Scientist: The target is an archaeal winged helix-turn-helix transcriptional regulator: MDEELSGKRKEIYDYIQEHPGSHLREMARNLDLAIGEIQYHLDVLEKKGYIVSKRMGLYKRFYPSKMFGERQKEIMGILSQETPRKILLFLLHKPGASHREIAEFARLSAPTVTWHMKRLADIGLVEAKREGRSVKYYIKGSATDIEKIMKSYYPTFWERWADRFAEMWLDLSAYKEKEMQEDD

The starting design is a 72-residue minibinder: GLEEEIEELKREFYNLEQQFIKKRKEFKRRVGSLTSKEFIDAMFLGEELMSKMIETLNEIKEAMKELAEAQQ

This is the structural model for those sequences.
């Protein structure tokens, strides 16, 4: 009873459950809350054991406390980002993709793909292998860790995308209603 | 014109949305029985559908903005 969450703290906790690996600025933007307010609630949630955090580069990322060891949290943080998630799924689907194939799939410039591949390699998720005159990219080691994490959170990923699309439709409907009022 | 383009984009988005709903239901029903390859392929297709839906919505939004500006 007393451990039940309410108000803004519950909204932040629910967001983290739906978006494991989220960082502070992302939550502030999506929940329309001040950075300091969110930071206060995150400190309380972490102190009470509802969430855990892990620094990844410049960003501190937050997870439900029951969920993962440190490696799994790192992978979830990456899978929460659209571009690295798309690249990892592409490599799982088509092992041995070239730099060009990744750039075409992700619709990114060659330098941007290079940046992402360096990042993924540095954290041990992908590797480059020279095959003849070209470089091919593979998931490093077993793909099973990434697959297990995706399977654990698969409904959450699909639910997030469905909610995002509904929000964009609402935005379009509000725009149309505003225009109809002006045409009256 | 822009009005025809907007309606065509809306039909395309609706079709993509129906494919997404259908795939989500199929995956929910089968998730316990999918092989690793089937799971990865379903996630890849889902990501492709999501990307196409977002692109189509952005195109609709831009076309509606252009139409509104042309009518001012």
């Amino acid at each position: 009873m007393d451990e039940e969450l309410s108000g803004k703290r519950k909204e932040i906790y629910d967001y983290i459950q739906e978006h494991p690996g989220s960082h502070l600025r992302e939550m502030a933007r999506n929940l329309d809350l001040a950075i300091g307010e969110i930071q206060y609630h995150l400190d309380v949630l972490e102190k009470k054991g509802y969430i855990v955090s892990k620094r990844m580069g410049l960003y501190k990322r937050f997870y439900p406390s029951k969920m993962f060891g440190e490696r799994q949290k790192e992978i979830m943080g990456i899978l929460s980002q659209e571009t690295p998630r798309k690249i990892l799924l592409f490599l799982l689907h088509k092992p041995g993709a070239s730099h060009r194939e990744i750039a075409e799939f992700a619709r990114l410039s060659a330098p941007t793909v290079t940046w992402h591949m360096k990042r993924l390699a540095d954290i041990g998720l992908v590797e480059a292998k020279r095959e003849g005159r070209s470089v091919k990219y593979y998931i490093k080691g077993s793909a099973t860790d990434i697959e297990k994490i995706m399977k654990s959170y698969y409904p959450t990923f699909w639910e997030r995308w469905a909610d995002r699309f509904a929000e964009m439709w609402l935005d379009l409907s509000a725009y149309k209603e505003k225009e109809m009022q002006e045409d009256d | 014109g822009l009005e025809e383009e907007i309606e065509e984009l809306k039909r395309e988005f609706y079709n993509l949305e129906q494919q997404f709903i259908k795939k989500r239901k199929e995956f929910k029903r089968r998730v316990g029985s999918l092989t690793s390859k089937e799971f990865i392929d379903a996630m890849f297709l889902g990501e492709e559908l999501m990307s196409k839906m977002i692109e189509t919505l952005n195109e609709i939004k831009e076309a509606m903005k252009e139409l509104a500006e042309a009518q001012q």

Where do they meet?

Colleague: The binder's two helices lie against a mostly helical surface. There the target offers aromatic and other nonpolar side chains, including Phe90, Tyr154, Trp158, Trp161, Phe165 and Met168, along with charged ones such as Arg85, Lys86 and Arg107. All the structures and binding outcomes here are predicted, not measured.

Scientist: The first round is E55D, on binder helix 2, where Glu55 forms a salt bridge with target Arg107. What does that mean for binding?

Colleague: Predicted binding is about the same. Asp55 still reaches Arg107, so the shorter acid appears to serve as well, although binder Glu48 loses contact with target Phe105. The starting design remains the current lead.

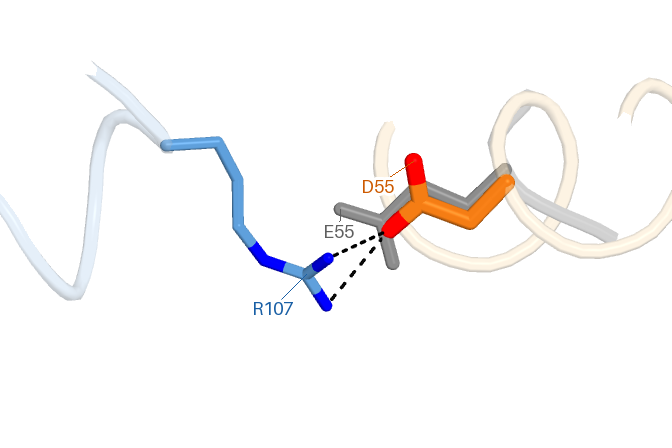
E55D beside target Arg107, with the old side chain gray, the new one orange and target residues blue. Here and below, any dashes link polar atoms that lie close in one sampled model; the description keeps to bonds found in a majority of the models.

Scientist: Next come K10Q and D41P together. Binder Lys10 sits near the like-charged target Lys176, and binder Asp41 hydrogen-bonds to target His93. Is the pair affinity-enhancing, reducing or neutral?

Colleague: Affinity-reducing in the prediction, so it is dropped. No reliable bound arrangement emerges. Proline may disturb helix 2 and remove that hydrogen bond, but the two edits' effects can't be separated.

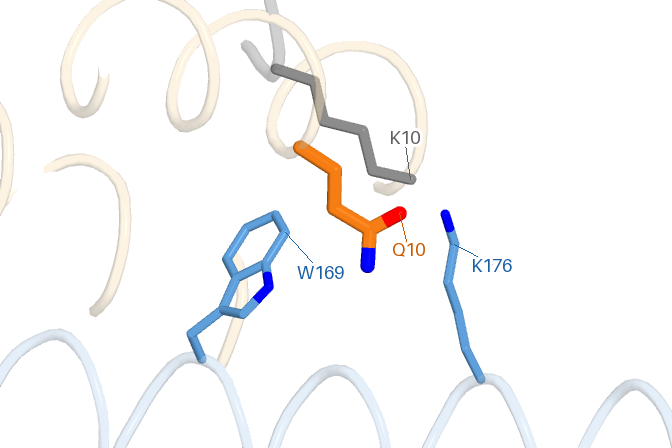
K10Q with target Trp169 and Lys176.

Scientist: M50V changes a helix 2 methionine resting against target Trp161 and Phe165. How does it rank against the current lead?

Colleague: Far above it in predicted binding, so it takes over. Val50 keeps both contacts and adds target Phe157, while binder Lys23 and Met43 now meet target Trp158. A compact nonpolar side chain probably lets the helices settle better against these rings.

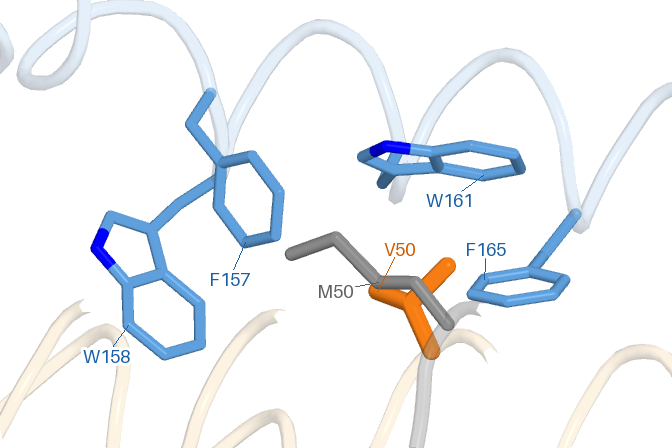
M50V among target Phe157, Trp158, Trp161 and Phe165.

Scientist: Binder Gly46, on helix 2, only grazes target Phe157 and Trp158. Does G46Y leave binding intact?

Colleague: No, it severely impairs predicted binding, and glycine stays. Tyr46 lies against Trp158, but binder Phe39 and Ile40 lose their respective contacts with target Tyr154 and Leu89. The large ring may wedge the surfaces apart.

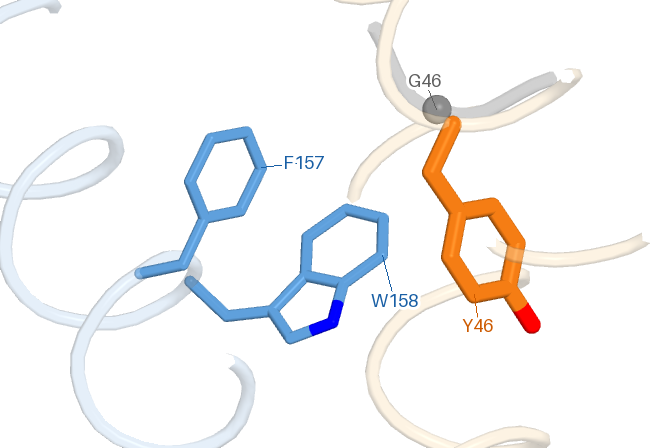
G46Y next to target Phe157 and Trp158.

Scientist: K28F replaces a helix 1 lysine that just brushes target Glu159. What is the consequence for binding?

Colleague: Predicted binding is reduced, so the current lead stands. Phe28 meets target Tyr154, Pro155 and Trp158, but hydrogen bonds disappear from binder Glu47 to target Tyr154 and from binder Ser51 to target Lys86. In this sequence, those losses may outweigh the new packing.

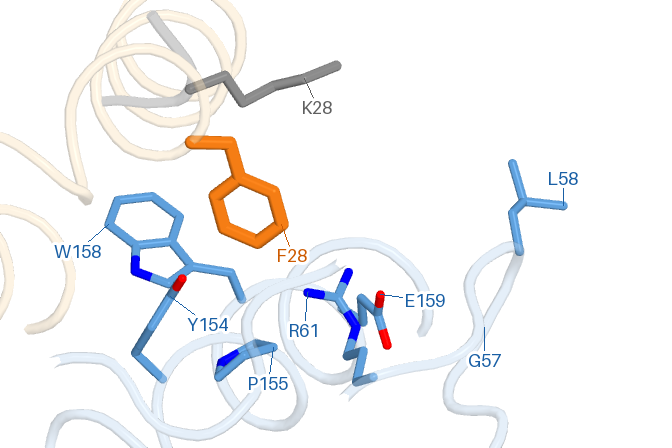
K28F with target residues including Tyr154, Pro155, Trp158 and Glu159.

Scientist: Now V31I with I54A. Val31, on binder helix 1, has no consistent partner, while Ile54, on helix 2, presses against target Trp161 and Phe165. How would you categorise them?

Colleague: Strongly affinity-reducing, as modelled, and neither is kept. Ile31 reaches target Tyr154, while binder Phe39 and Met43 lose it, and Ala54 only skims target Met168. Either crowding at 31 or lost nonpolar bulk at 54 could be responsible.

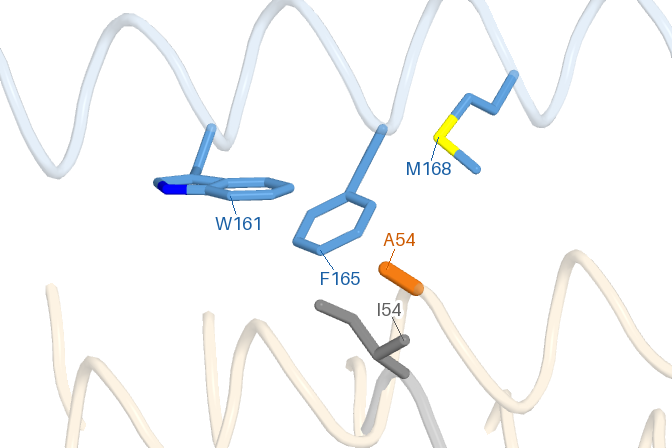
I54A with target Trp161, Phe165 and Met168.

Scientist: Where does K23E plus F44N rank? Lys23, on binder helix 1, leans on target Trp158, and Phe44, on helix 2, nestles among target Phe90, His93 and Phe105.

Colleague: Below the current lead in predicted binding, so both are set aside. Glu23 still contacts Trp158, but Asn44 scarcely reaches target Leu89 and His93. A small polar group is probably a poor substitute in that aromatic cluster, though the charge reversal may contribute.

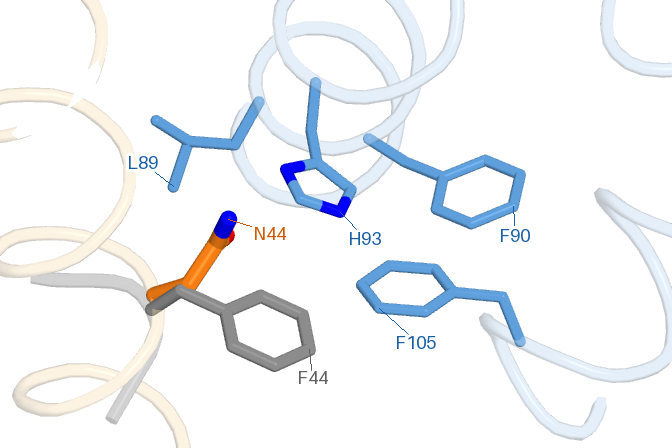
F44N with target Leu89, Phe90, His93 and Phe105.

Scientist: Binder Lys61, late in helix 2, lies against target Leu172. Does binding survive K61R?

Colleague: Yes, it is predicted to be essentially untouched. Arg61 makes the same contact, presumably because both side chains offer a long hydrocarbon stem. Lysine stays.

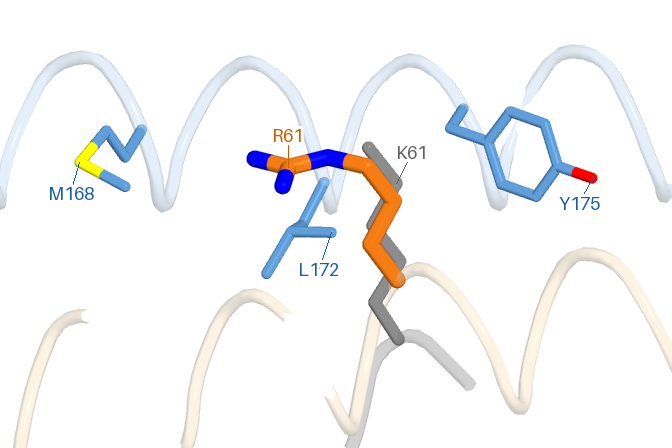
K61R near target Met168, Leu172 and Tyr175.

Scientist: M43F alters a helix 2 methionine surrounded by target Leu89, Tyr154, Phe157 and Trp158. How would you sum up its effect?

Colleague: Greatly reduced binding is predicted, and Met43 is retained. The complex is too uncertain to describe new contacts. A flexible methionine plausibly fits between those side chains in a way a rigid ring cannot.

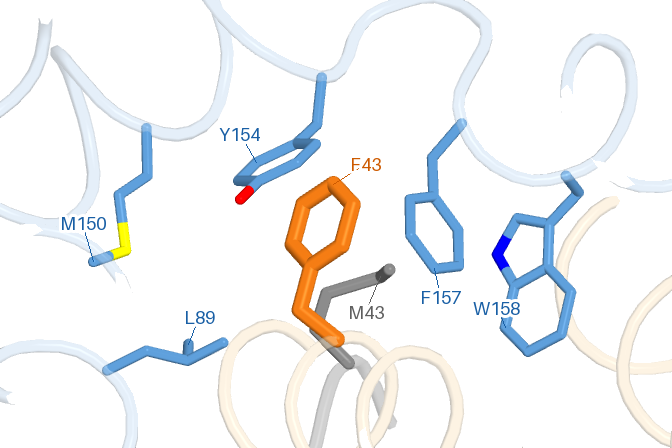
M43F among target Leu89, Met150, Tyr154, Phe157 and Trp158.

Scientist: Binder Leu57, on helix 2, touches target Phe165, Met168 and Trp169. Which category does L57D fall into?

Colleague: Affinity-neutral, by prediction, so the current lead is unchanged. Asp57 holds only Met168, while binder Phe13 gains target Met168 and binder Phe20 gains target Phe157. Those additions may offset the expected cost of placing a charge beside nonpolar groups.

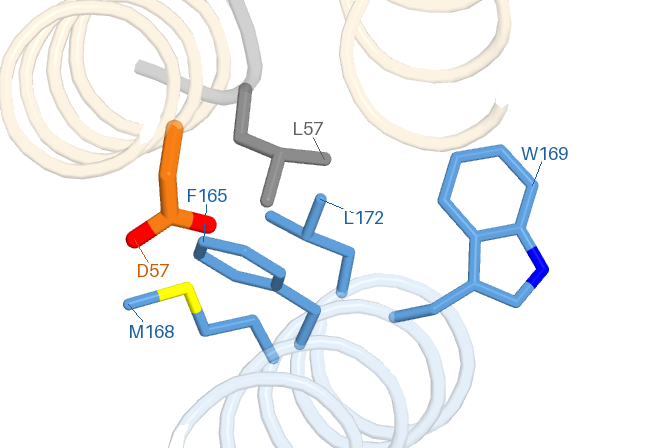
L57D with target Phe165, Met168, Trp169 and Leu172.

Scientist: Then F20M with M43I. Phe20, on binder helix 1, sits against target Trp158, Trp161 and Ala162, and binder Met43 against target Leu89, Tyr154, Phe157 and Trp158. How does this variant compare?

Colleague: Its predicted binding falls far below the current lead's, and it is discarded. No dependable placement of the binder emerges. Losing the ring at 20 or introducing a branched side chain at 43 could spoil the fit around Trp158, but neither edit is tested alone.

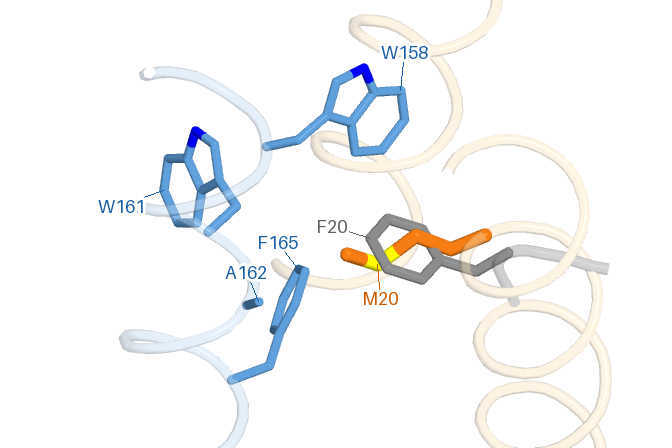
F20M with target Trp158, Trp161, Ala162 and Phe165.

Scientist: Back to binder Leu57 and its target neighbours Phe165, Met168 and Trp169. Does L57S preserve binding?

Colleague: Yes, computed binding hardly changes, and leucine stays. Ser57 makes only glancing contact with target Met168 and Leu172, and binder Phe13 and Phe20 again gain partners. With both aspartate and serine tolerated, this leucine's packing seems dispensable.

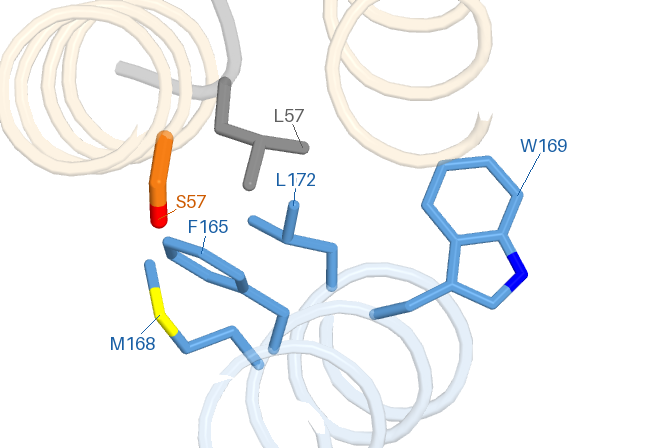
L57S with target Phe165, Met168, Trp169 and Leu172.

Scientist: K52E and M53A are adjacent on binder helix 2. Lys52 has no lasting contact with the target, and Met53 rests on target Phe165. What happens to binding?

Colleague: It is predicted to be greatly enhanced, and this becomes the current lead. Glu52 also lacks a steady partner, while Ala53 touches target Phe165 and Met168. Binder Glu17 now meets target Phe165 and hydrogen-bonds to target Trp169, although binder Ile40 loses some packing. The smaller alanine may allow a closer approach, but the charge change at 52 could also matter.

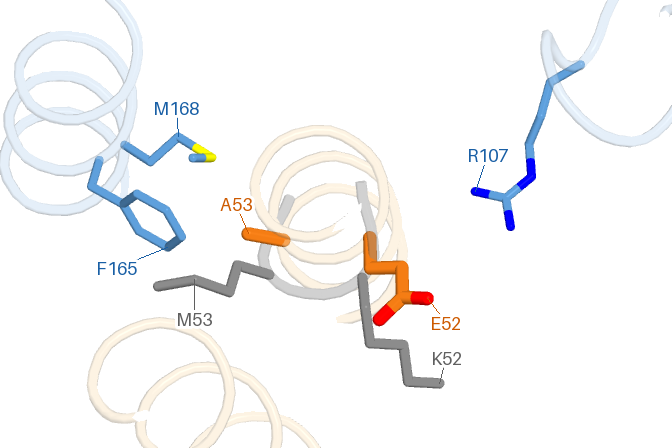
M53A and K52E with target Arg107, Phe165 and Met168.

Scientist: K28F comes up again, now in a binder whose Lys28 has no regular target contact. How do you classify it here?

Colleague: Affinity-enhancing, as predicted, and it joins the current lead. Phe28 again lies against target Tyr154, Pro155 and Trp158, and binder Lys10 gains target Leu172. This time no hydrogen bonds are lost. Perhaps the edits at 52 and 53 let the binder accommodate the ring without sacrificing other contacts.

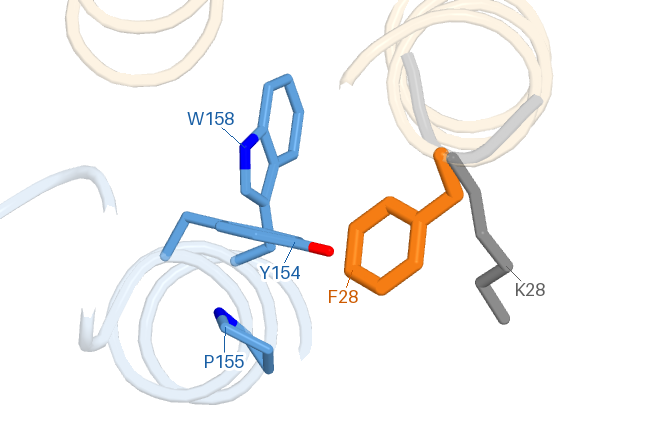
K28F with target Tyr154, Pro155 and Trp158.

Scientist: Binder Lys23, on helix 1, now only brushes target Trp158. Where would you place K23A?

Colleague: Level with the current lead in modelled binding, so it isn't adopted. Ala23 has similarly faint contact with Trp158, and binder Lys10 loses target Leu172. The long side chain at 23 apparently adds little.

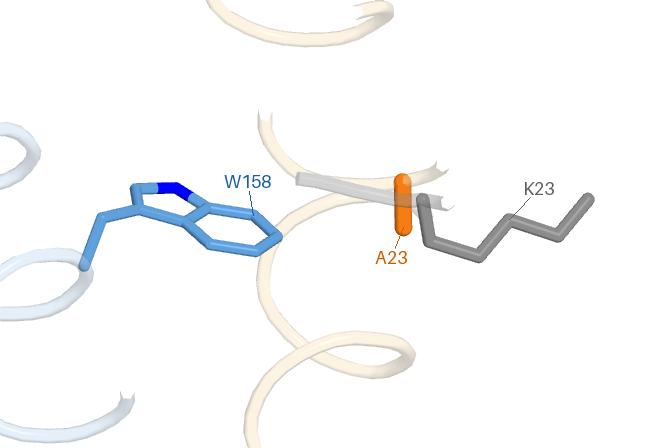
K23A beside target Trp158.

Scientist: Binder Met64, toward the end of helix 2, rests against target Tyr175. Does M64Q leave binding intact?

Colleague: Yes, expected binding is much the same, and methionine stays. Gln64 also lies against Tyr175, suggesting that this peripheral contact accepts a polar side chain of similar length.

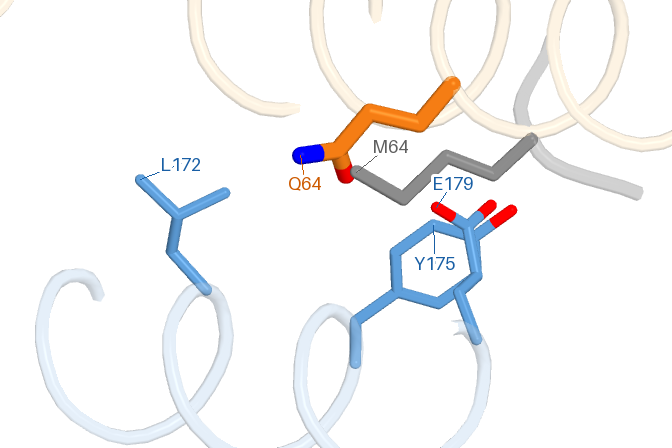
M64Q with target Leu172, Tyr175 and Glu179.

Scientist: Which design is best overall?

Colleague: The one carrying K28F, M50V, K52E and M53A, which is predicted to bind far better than the start, with a confidently modelled interface: GLEEEIEELKREFYNLEQQFIKKRKEFFRRVGSLTSKEFIDAMFLGEELVSEAIETLNEIKEAMKELAEAQQ

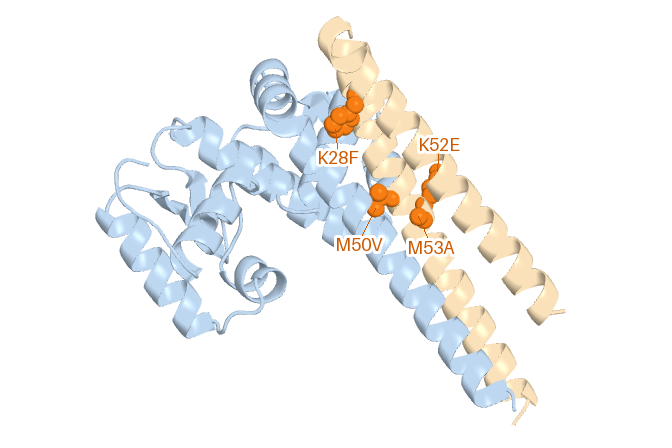
The final complex, with the target pale blue, the binder pale orange and the side chains that differ from the start as orange spheres.

Scientist: So what does this target want from a binder?

Colleague: The predictions favor closely fitted nonpolar side chains against its aromatic surface. Binder Phe20 and the flexible Met43 engage target Trp158 and Trp161, binder Phe44 sits among target Phe90, His93 and Phe105, and binder Ile54 covers target Met168. Support for keeping Phe20, Phe44 and Ile54 comes only from paired edits.

They also favor small residues along binder helix 2: glycine at 46, valine at 50, and alanine at 53 together with glutamate at 52. Phenylalanine at 28 helps with that last pair present and hurts without it. Polar links from binder Asp41, Glu47 and Ser51 to target His93, Arg85 and Lys86, respectively, accompany this core, though their individual worth is untested.

Binder positions 23, 55, 57, 61 and 64 tolerate the substitutions tried. The predictions argue against aromatic rings at 43 or 46 and, less directly, against proline at 41 or stripping nonpolar bulk from 44 and 54.